A binder for this site on the gammaproteobacterial molecular chaperone DnaJ has a mixed chemical problem to solve. The largely helical surface places greasy side chains, which favor burial, beside charges and amides, which need polar partners if water is displaced. The binder here is a nanobody, and all structures and binding effects come from computation rather than measurement.

Target sequence: MTQAQQAACELLEISPEQLDRQTLTQAYRRKMADFHPDQYQQLPPAVRQLIEQRAQQLNQARNCLEEFLESA

Starting nanobody: QVQLQESGGGLVQAGGSLRLSCAASGRIDSIHTTGWFRKAPGKEREFVAAIIYKLDKIYYADSVKGRFAFSRDNAKNTVYLQMNSLKPEDTAVYYCVAMTSYYDSSGRLINDDYWGQGTQVTVSS

Predicted structure:
């Protein structure tokens, strides 16, 4: 497992030892539910942009780990 | 239900300091953001500062950066706003807000925000 793959597990809060397709999907959905932009509508636009950036990081982490699981 | 109680407002001379407190009670485990807004006569309510717990990050309005400091005491379910170098323009009623979100049985996102009663801050020149 590369450093990028380990960082993706940390961001999604998945133990690498427990990583599989089901645990990845569940962790991703839980994390994306925390950062839905509509939850933060009363905050300034700059703050909402940071929420969107976190959501993009979560998408990238999921894609990284999906590629890892497909190559196994 | 979330109940918020603000305290610490008052009258202070320009250049002075005040510390606001906001104690939360009730179903506080659903709070994703706690913050401060203020309302001055003749102006719209404006954002002052907030913490987004899932980012563990505090955000300030440009008008208060460097003068105000947000902090929290999780054991007491209380947040604080330390206001230094106060200006007459900071005169307002300050409100604490707790922002909650949940998904209903149909999967729709519901936002419920809870506001305190407000505490008056008056800065004399």
């Amino acid at each position: 497992m590369t450093q990028a793959q380990q960082a993706a597990c940390e961001l999604l809060e998945i133990s690498p030892e427990q990583l599989d397709r089901q645990t990845l999907t569940q962790a991703y959905r839980r994390k994306m539910a925390d950062f839905h932009p509509d939850q933060y509508q009363q905050l300034p636009p700059a703050v909402r942009q940071l929420i969107e950036q976190r959501a993009q990081q979560l998408n990238q982490a999921r894609n990284c780990l999906e590629e890892f699981l497909e190559s196994a | 239900q979330v109940q918020l109680q603000e305290s610490g407002g008052g009258l202070v001379q320009a250049g002075g300091s005040l510390r606001l407190s906001c104690a939360a009670s009730g179903r506080i485990d659903s709070i994703h953001t706690t913050g401060w807004f203020r309302k001055a006569p003749g102006k719209e309510r404006e954002f002052v500062a907030a913490i987004i717990y899932k980012l563990d990050k505090i955000y300030y309005a440009d008008s208060v950066k460097g003068r105000f400091a947000f902090s929290r005491d999780n054991a007491k379910n209380t947040v604080y706003l330390q206001m230094n170098s106060l200006k007459p323009e900071d005169t307002a009623v300050y409100y604490c807000v707790a922002m909650t979100s949940y998904y209903d049985s149909s999967g729709r996102l519901i936002n419920d925000d809870y506001w305190g009663q407000g505490t008056q801050v008056t800065v004399s020149s």

Numbering runs sequentially along each chain, without an antibody scheme. Substitutions are always in the nanobody, and each trial is compared with the running best, initially the starting design.

## Trial 1: positions 50 and 52

In p.Ala50Gly/p.Ile52Ser, both sites lie in CDR2. Ala50 grazes target Leu43, while Ile52 rests against target Tyr40, Leu43, Val47 and Ile51. Predicted affinity is much lower. Gly50 makes no lasting contact, and Ser52 only brushes target Tyr40 and Ile51. Together, the smaller residues probably leave this hydrophobic patch poorly covered.

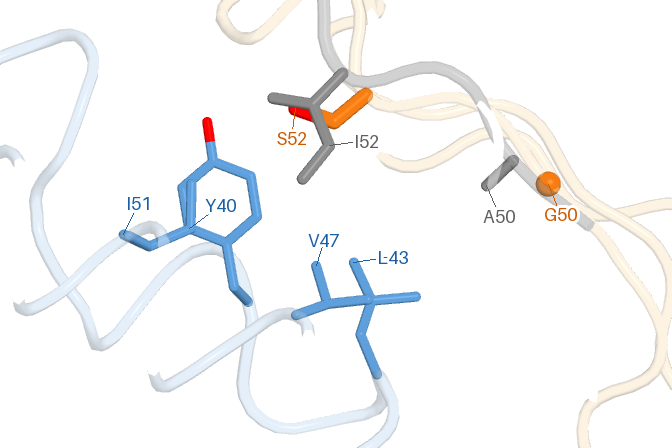
Substitutions p.Ala50Gly/p.Ile52Ser near target Tyr40, Leu43, Val47 and Ile51, with old side chains gray, new ones orange and target residues blue. Only one of the repeated predictions is pictured each time, with dashes for its possible hydrogen bonds; the text counts only contacts that most of the models share.

## Trial 2: positions 100 and 109

In CDR3, p.Thr100Val/p.Leu109Ile replaces a threonine with no stable target partner and a leucine touching target Asp38 and Gln39. The pair is predicted to be advantageous and becomes the running best. Val100 still lacks a partner, Ile109 meets target His36 and Gln39, and binder Tyr103 gains hydrogen bonds to target Gln39 and the Ala33 backbone. The loop may sit better, though neither substitution can take sole credit.

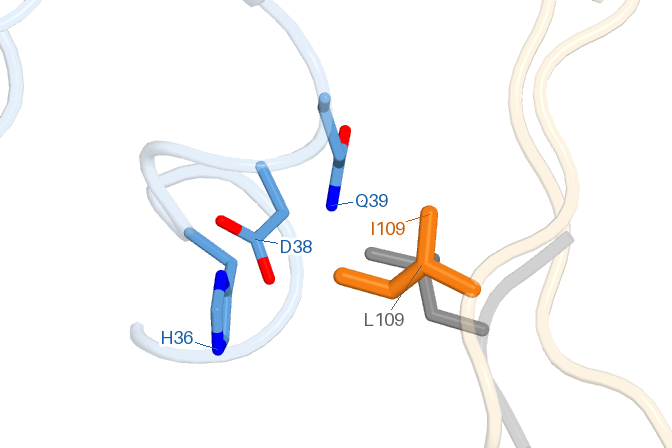
Substitution p.Leu109Ile beside target His36, Asp38 and Gln39.

## Trial 3: position 54

Substitution p.Lys54Ile removes a CDR2 lysine that lies against target Asp34 and Phe35 and forms a salt bridge with Asp34. It is expected to reduce affinity. Ile54 touches both residues without the bridge, and binder Ile52, Leu55 and Met99 each lose a contact. The missing charge, the branched shape or both could be responsible.

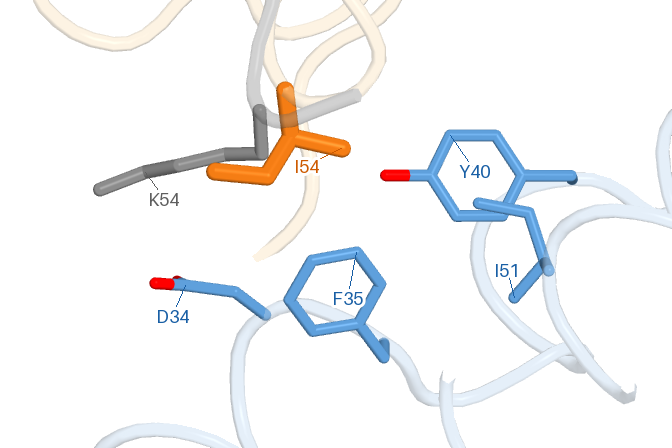
Substitution p.Lys54Ile with target Asp34, Phe35, Tyr40 and Ile51.

## Trial 4: positions 32 and 112

Before p.His32Arg/p.Asp112Glu, His32 in CDR1 touches target Gln39 and Tyr40 and hydrogen-bonds to the Gln39 backbone; Asp112 in CDR3 has no regular partner. The variant is predicted to bind worse. Arg32 bonds to the target Ala33 backbone and forms a salt bridge with Asp34, while Glu112 stays unengaged. Binder Tyr103 and Ile109 lose their hold on target Gln39, which may outweigh the new bridge.

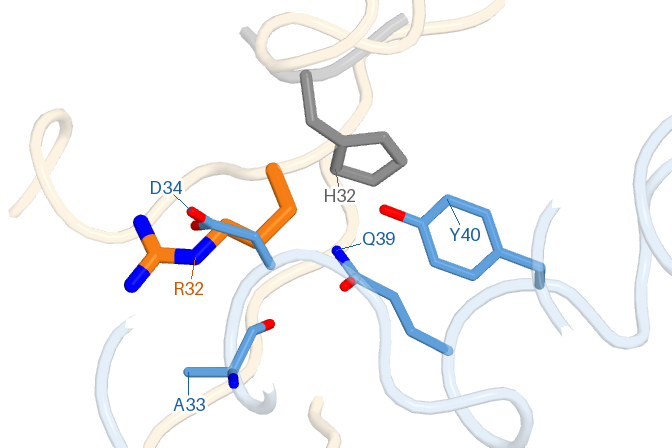
Substitution p.His32Arg among target Ala33, Asp34, Gln39 and Tyr40.

## Trial 5: positions 54 and 110

With p.Lys54Ala/p.Ile110Leu, the lysine paired with target Asp34 changes alongside a CDR3 isoleucine that has no steady contact. The combination is predicted to be tolerated, leaving the running best unchanged. Ala54 touches only target Phe35, and Leu110 finds no partner. The salt bridge thus looks dispensable, pointing toward shape as isoleucine's problem in trial 3.

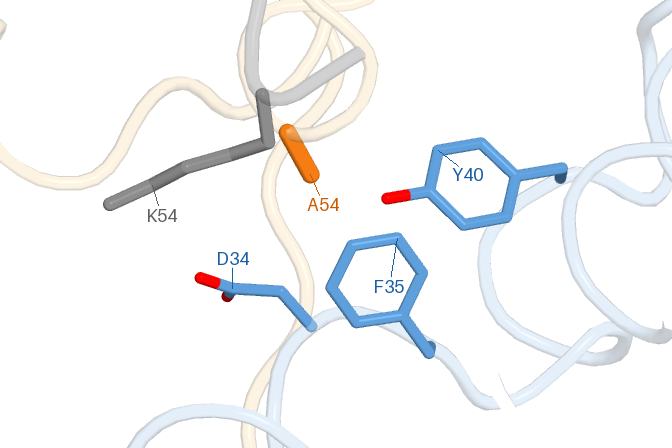
Substitution p.Lys54Ala near target Asp34, Phe35 and Tyr40.

## Trial 6: position 109

Substitution p.Ile109Val shortens a side chain touching target His36 and Gln39. Predicted affinity is about the same, and isoleucine stays. Val109 keeps both partners and adds target Asp38, so the extra carbon seems unnecessary.

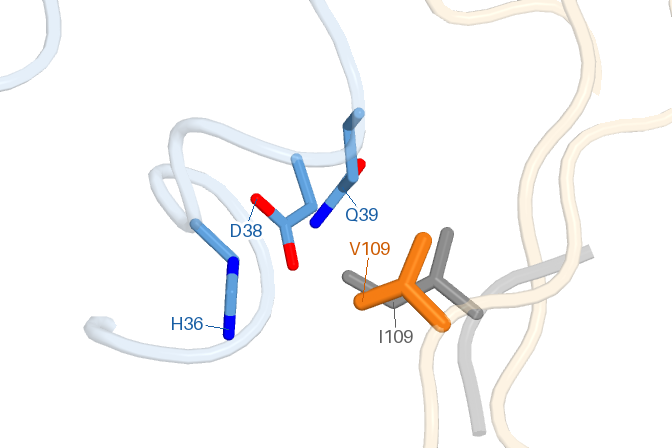
Substitution p.Ile109Val beside target His36, Asp38 and Gln39.

## Trial 7: positions 52 and 59

The pair p.Ile52Thr/p.Tyr59Glu alters Ile52, on the patch around target Tyr40, and CDR2's Tyr59, which covers target Pro44, Ala46 and Val47. It is predicted to be damaging. Thr52 retains only Tyr40, Glu59 keeps Pro44 and Val47, and binder Tyr103 loses both hydrogen bonds. Polar replacements probably suit this nonpolar surface poorly.

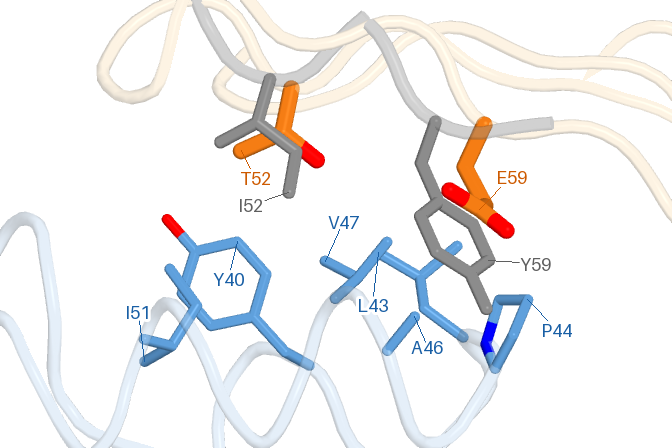
Substitutions p.Ile52Thr/p.Tyr59Glu facing target Tyr40, Leu43, Pro44, Ala46, Val47 and Ile51.

## Trial 8: position 55

In p.Leu55Tyr, an aromatic ring replaces a CDR2 leucine nestled against target Phe35, Ile51 and Arg54. This is expected to reduce affinity sharply. Tyr55 loses Ile51, and the hydrogen bonds from binder Tyr103 disappear. The ring may be too large, shifting the nanobody as a whole.

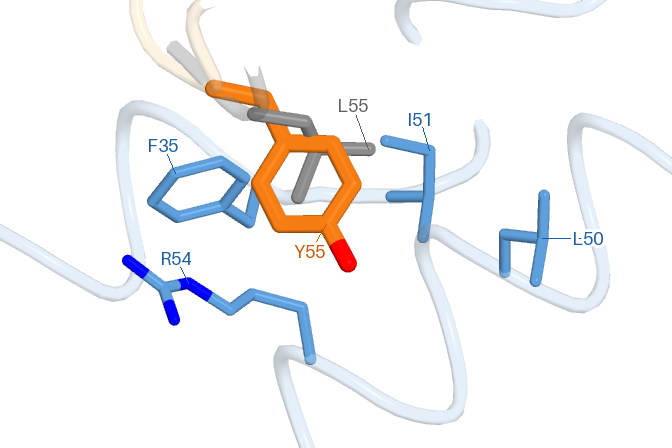
Substitution p.Leu55Tyr among target Phe35, Leu50, Ile51 and Arg54.

## Trial 9: positions 32 and 33

In CDR1, p.His32Arg/p.Thr33Val replaces the histidine against target Gln39 and Tyr40 and a threonine that skims target Tyr40 and Leu43. The pair is expected to enhance affinity and is carried forward. Arg32 again engages target Asp34 and the Ala33 backbone, Val33 settles onto Tyr40 and Leu43, and the binder's Val100 backbone bonds to target Gln39. Exchanging a hydroxyl for a methyl plausibly suits the greasy patch. The contrast with trial 4 suggests that arginine's value depends on the accompanying substitution.

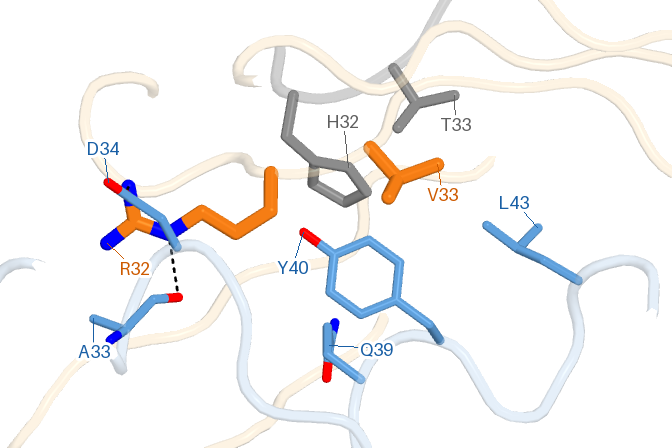
Substitutions p.His32Arg/p.Thr33Val with target Ala33, Asp34, Gln39, Tyr40 and Leu43.

## Trial 10: positions 55 and 113

The sites of p.Leu55Pro/p.Asp113Ser are Leu55, now against target Phe35 and Leu50, and CDR3's Asp113, hydrogen-bonded to target Gln39 and Gln42. The variant is predicted to bind far worse. No reliable binding arrangement emerges, so new contacts cannot be assigned. Proline may distort CDR2, or serine may fall short of the glutamines.

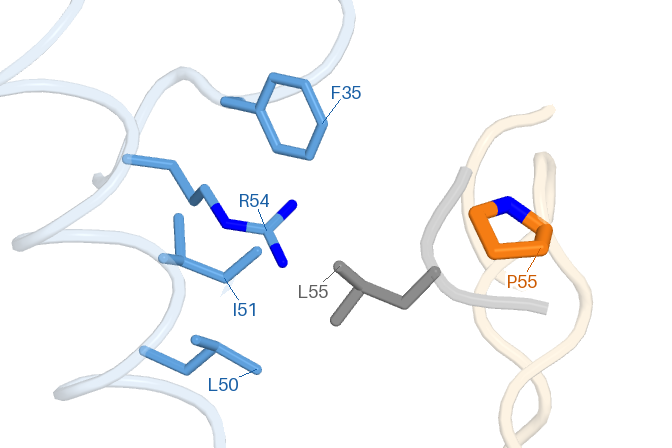
Substitution p.Leu55Pro, overlaid on the earlier design's pose, near target Phe35, Leu50, Ile51 and Arg54.

## Trial 11: position 32

The reversion p.Arg32His removes the arginine that engages target Ala33 and Asp34. Predicted affinity is lower. His32 returns to target Gln39 and Tyr40, while binder Met99 and Val100 lose Gln39. This isolates a benefit of arginine alongside Val33, probably from pairing with Asp34 and leaving Gln39 available to CDR3.

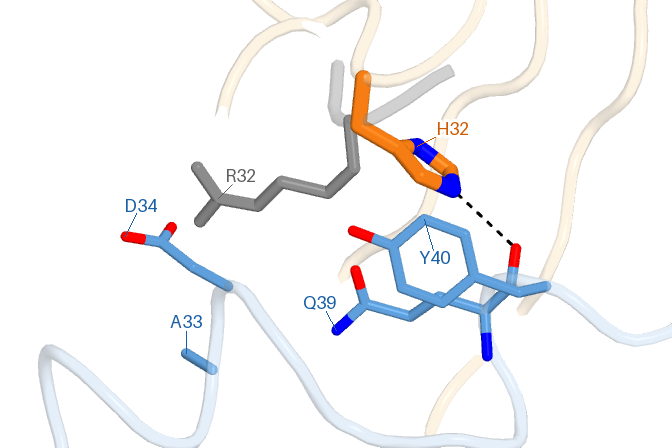
Substitution p.Arg32His among target Ala33, Asp34, Gln39 and Tyr40.

## Trial 12: positions 32 and 109

In p.Arg32His/p.Ile109Leu, the same reversion accompanies replacement of Ile109, which now touches only target His36. The pair is predicted to be strongly damaging. His32 again lacks the salt bridge, and Leu109 touches target His36 and Gln39. The larger drop than in trial 11 suggests that leucine adds a cost, which its contacts do not explain.

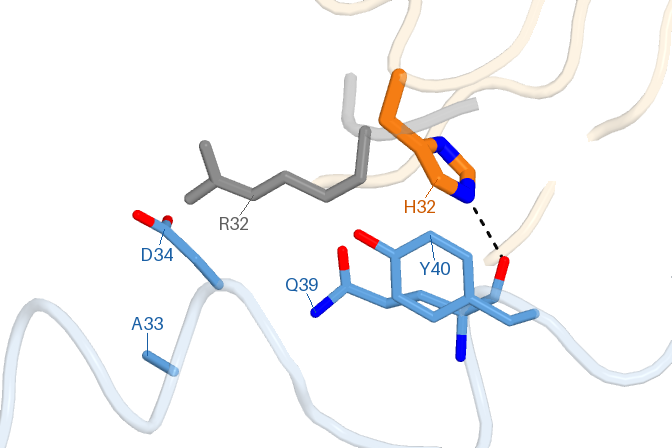
Substitution p.Arg32His beside target Ala33, Asp34, Gln39 and Tyr40.

## Trial 13: position 112

Substitution p.Asp112Gly strips the side chain from a residue whose backbone now hydrogen-bonds to target Gln39. It is expected to reduce affinity. Gly112 keeps that bond, so contacts offer no explanation; glycine may make the loop too flexible.

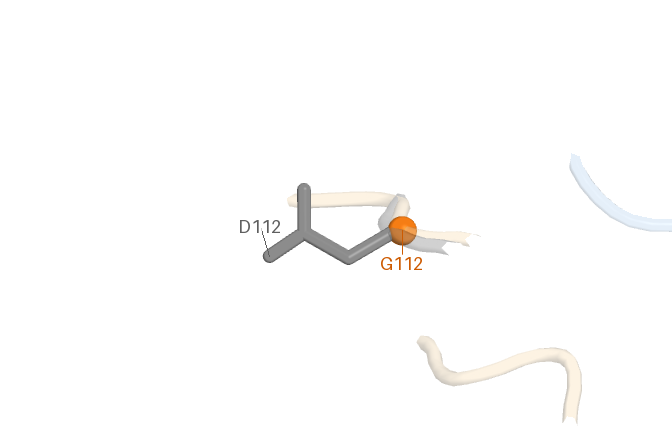
Close-up of p.Asp112Gly, with no target residue near enough to draw.

## Trial 14: positions 100 and 103

Within CDR3, p.Val100Thr/p.Tyr103Trp changes Val100, backbone-bonded to target Gln39, and Tyr103, which lies across target Arg29, Met32 and Ala33. Predicted affinity is far lower. Thr100 loses its bond, and Trp103 keeps only Arg29, gaining a hydrogen bond to its backbone. Binder Met99 and Asp112 also release target Gln39, suggesting a displaced loop.

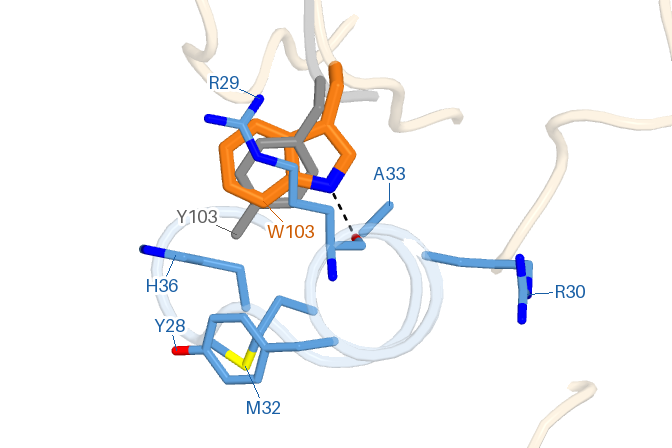
Substitution p.Tyr103Trp near target Arg29, Met32, Ala33 and His36.

## Trial 15: positions 32 and 109

With p.Arg32Trp/p.Ile109Ser, the partner of target Ala33 and Asp34 becomes aromatic, and the partner of target His36 becomes small and polar. The design is predicted to bind much worse, and its placement on the target is uncertain. Lost charge pairing, added bulk and weaker packing could all contribute.

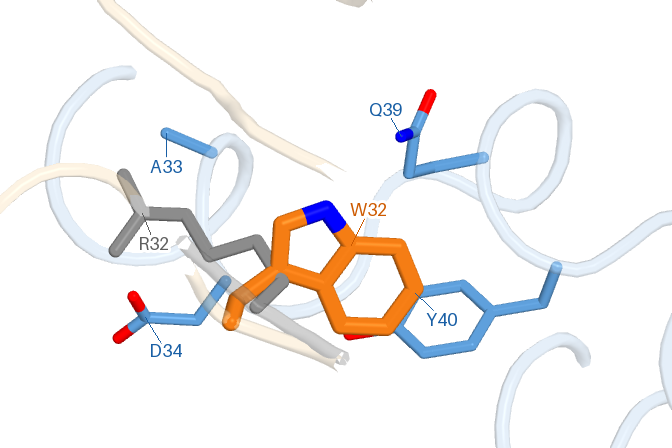
Substitution p.Arg32Trp, overlaid on the earlier design's pose, near target Ala33, Asp34, Gln39 and Tyr40.

## Trial 16: position 54

Here p.Lys54Ala is made alone. Lys54 still touches target Asp34 and Phe35, but the salt bridge now belongs to binder Arg32. The substitution is predicted to be advantageous and joins the running best. Ala54 keeps both contacts, and target Leu43 gains the binder's framework Phe37 while losing Ile52. With Asp34 already paired, a long lysine may be a burden, which could explain the difference from trial 5.

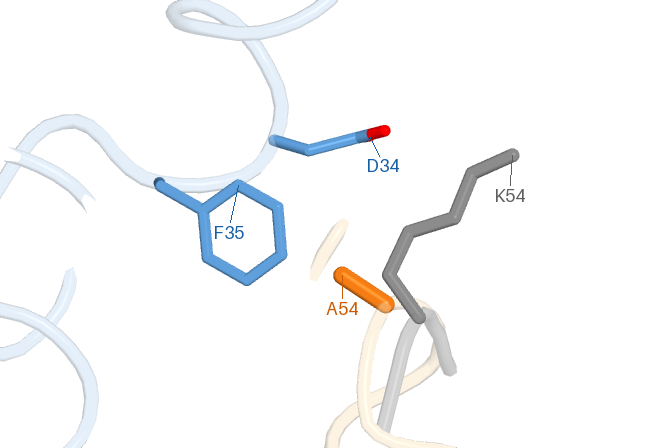
Substitution p.Lys54Ala against target Asp34 and Phe35.

## Trial 17: position 112

Substitution p.Asp112Ser removes the charge from a residue that reaches target Gln39 through its backbone. It is predicted to be tolerated, and aspartate stays. Ser112 preserves the bond, consistent with glycine's cost arising from flexibility rather than lost charge.

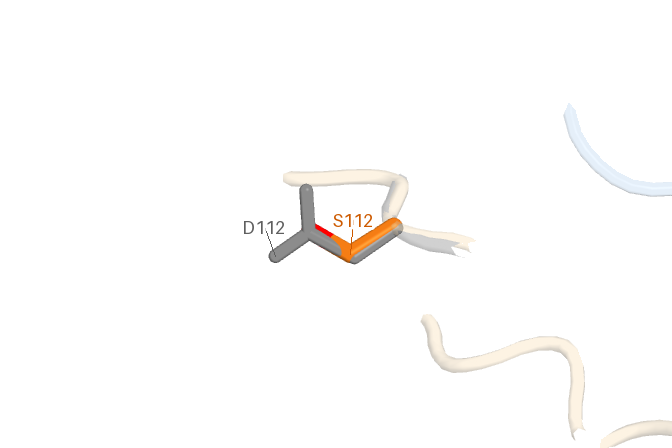
Close-up of p.Asp112Ser, with no target residue within drawing range.

## Trial 18: positions 103 and 109

The pair p.Tyr103Trp/p.Ile109Leu replaces the tyrosine over target Arg29, Met32 and Ala33 and the isoleucine against target His36. The variant is predicted to bind worse. Trp103 again engages only Arg29, Leu109 touches Ala33 and His36, and binder Phe37 loses target Leu43. Tryptophan may fit poorly, but it is never tested apart from another substitution.

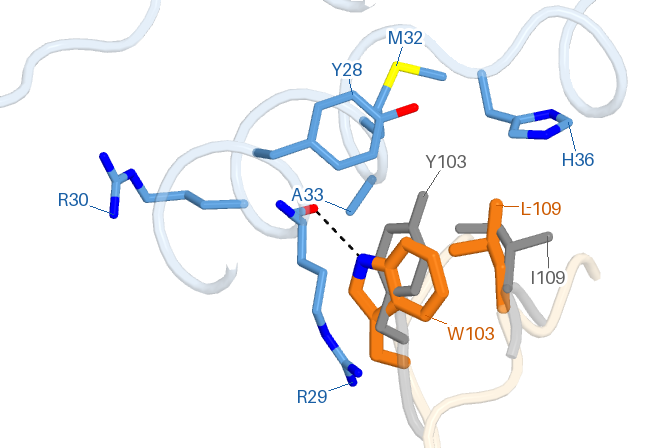
Substitutions p.Tyr103Trp/p.Ile109Leu near target Arg29, Met32, Ala33 and His36.

## What this target wants

The overall best design comes from trial 16 and carries p.His32Arg/p.Thr33Val/p.Lys54Ala/p.Thr100Val/p.Leu109Ile. It is predicted to bind far better than the start, with a confidently modelled interface.

Final nanobody: QVQLQESGGGLVQAGGSLRLSCAASGRIDSIRVTGWFRKAPGKEREFVAAIIYALDKIYYADSVKGRFAFSRDNAKNTVYLQMNSLKPEDTAVYYCVAMVSYYDSSGRIINDDYWGQGTQVTVSS

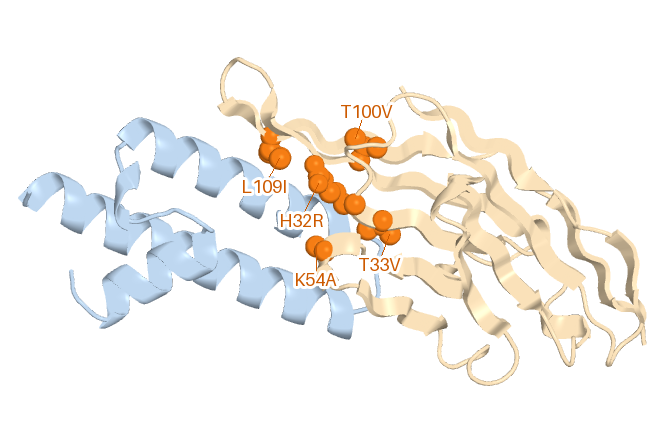
The final complex, with the target pale blue, the binder pale orange and side chains differing from the start as orange spheres.

The predictions favor hydrophobic cover for target Tyr40, Leu43, Pro44, Val47, Leu50 and Ile51, supplied by binder Val33, Ile52, Leu55 and Tyr59 with framework Phe37 and Phe47. At target Asp34, they favor the binder's Arg32, alongside Val33 and with a small alanine at position 54.

In CDR3, the favored arrangement holds target Gln39 through the backbones of Val100 and Asp112, with Met99 against it and Asp113 bonding to both Gln39 and Gln42. Binder Tyr103 spans target Arg29, Met32 and Ala33, while a beta-branched isoleucine or valine at position 109 meets target His36.

The predictions disfavor isoleucine at binder position 54, tyrosine at 55 and glycine at 112. Evidence from paired substitutions also cautions against polar residues at 52 and 59, proline at 55, tryptophan at 32 or 103, and leucine or serine at 109.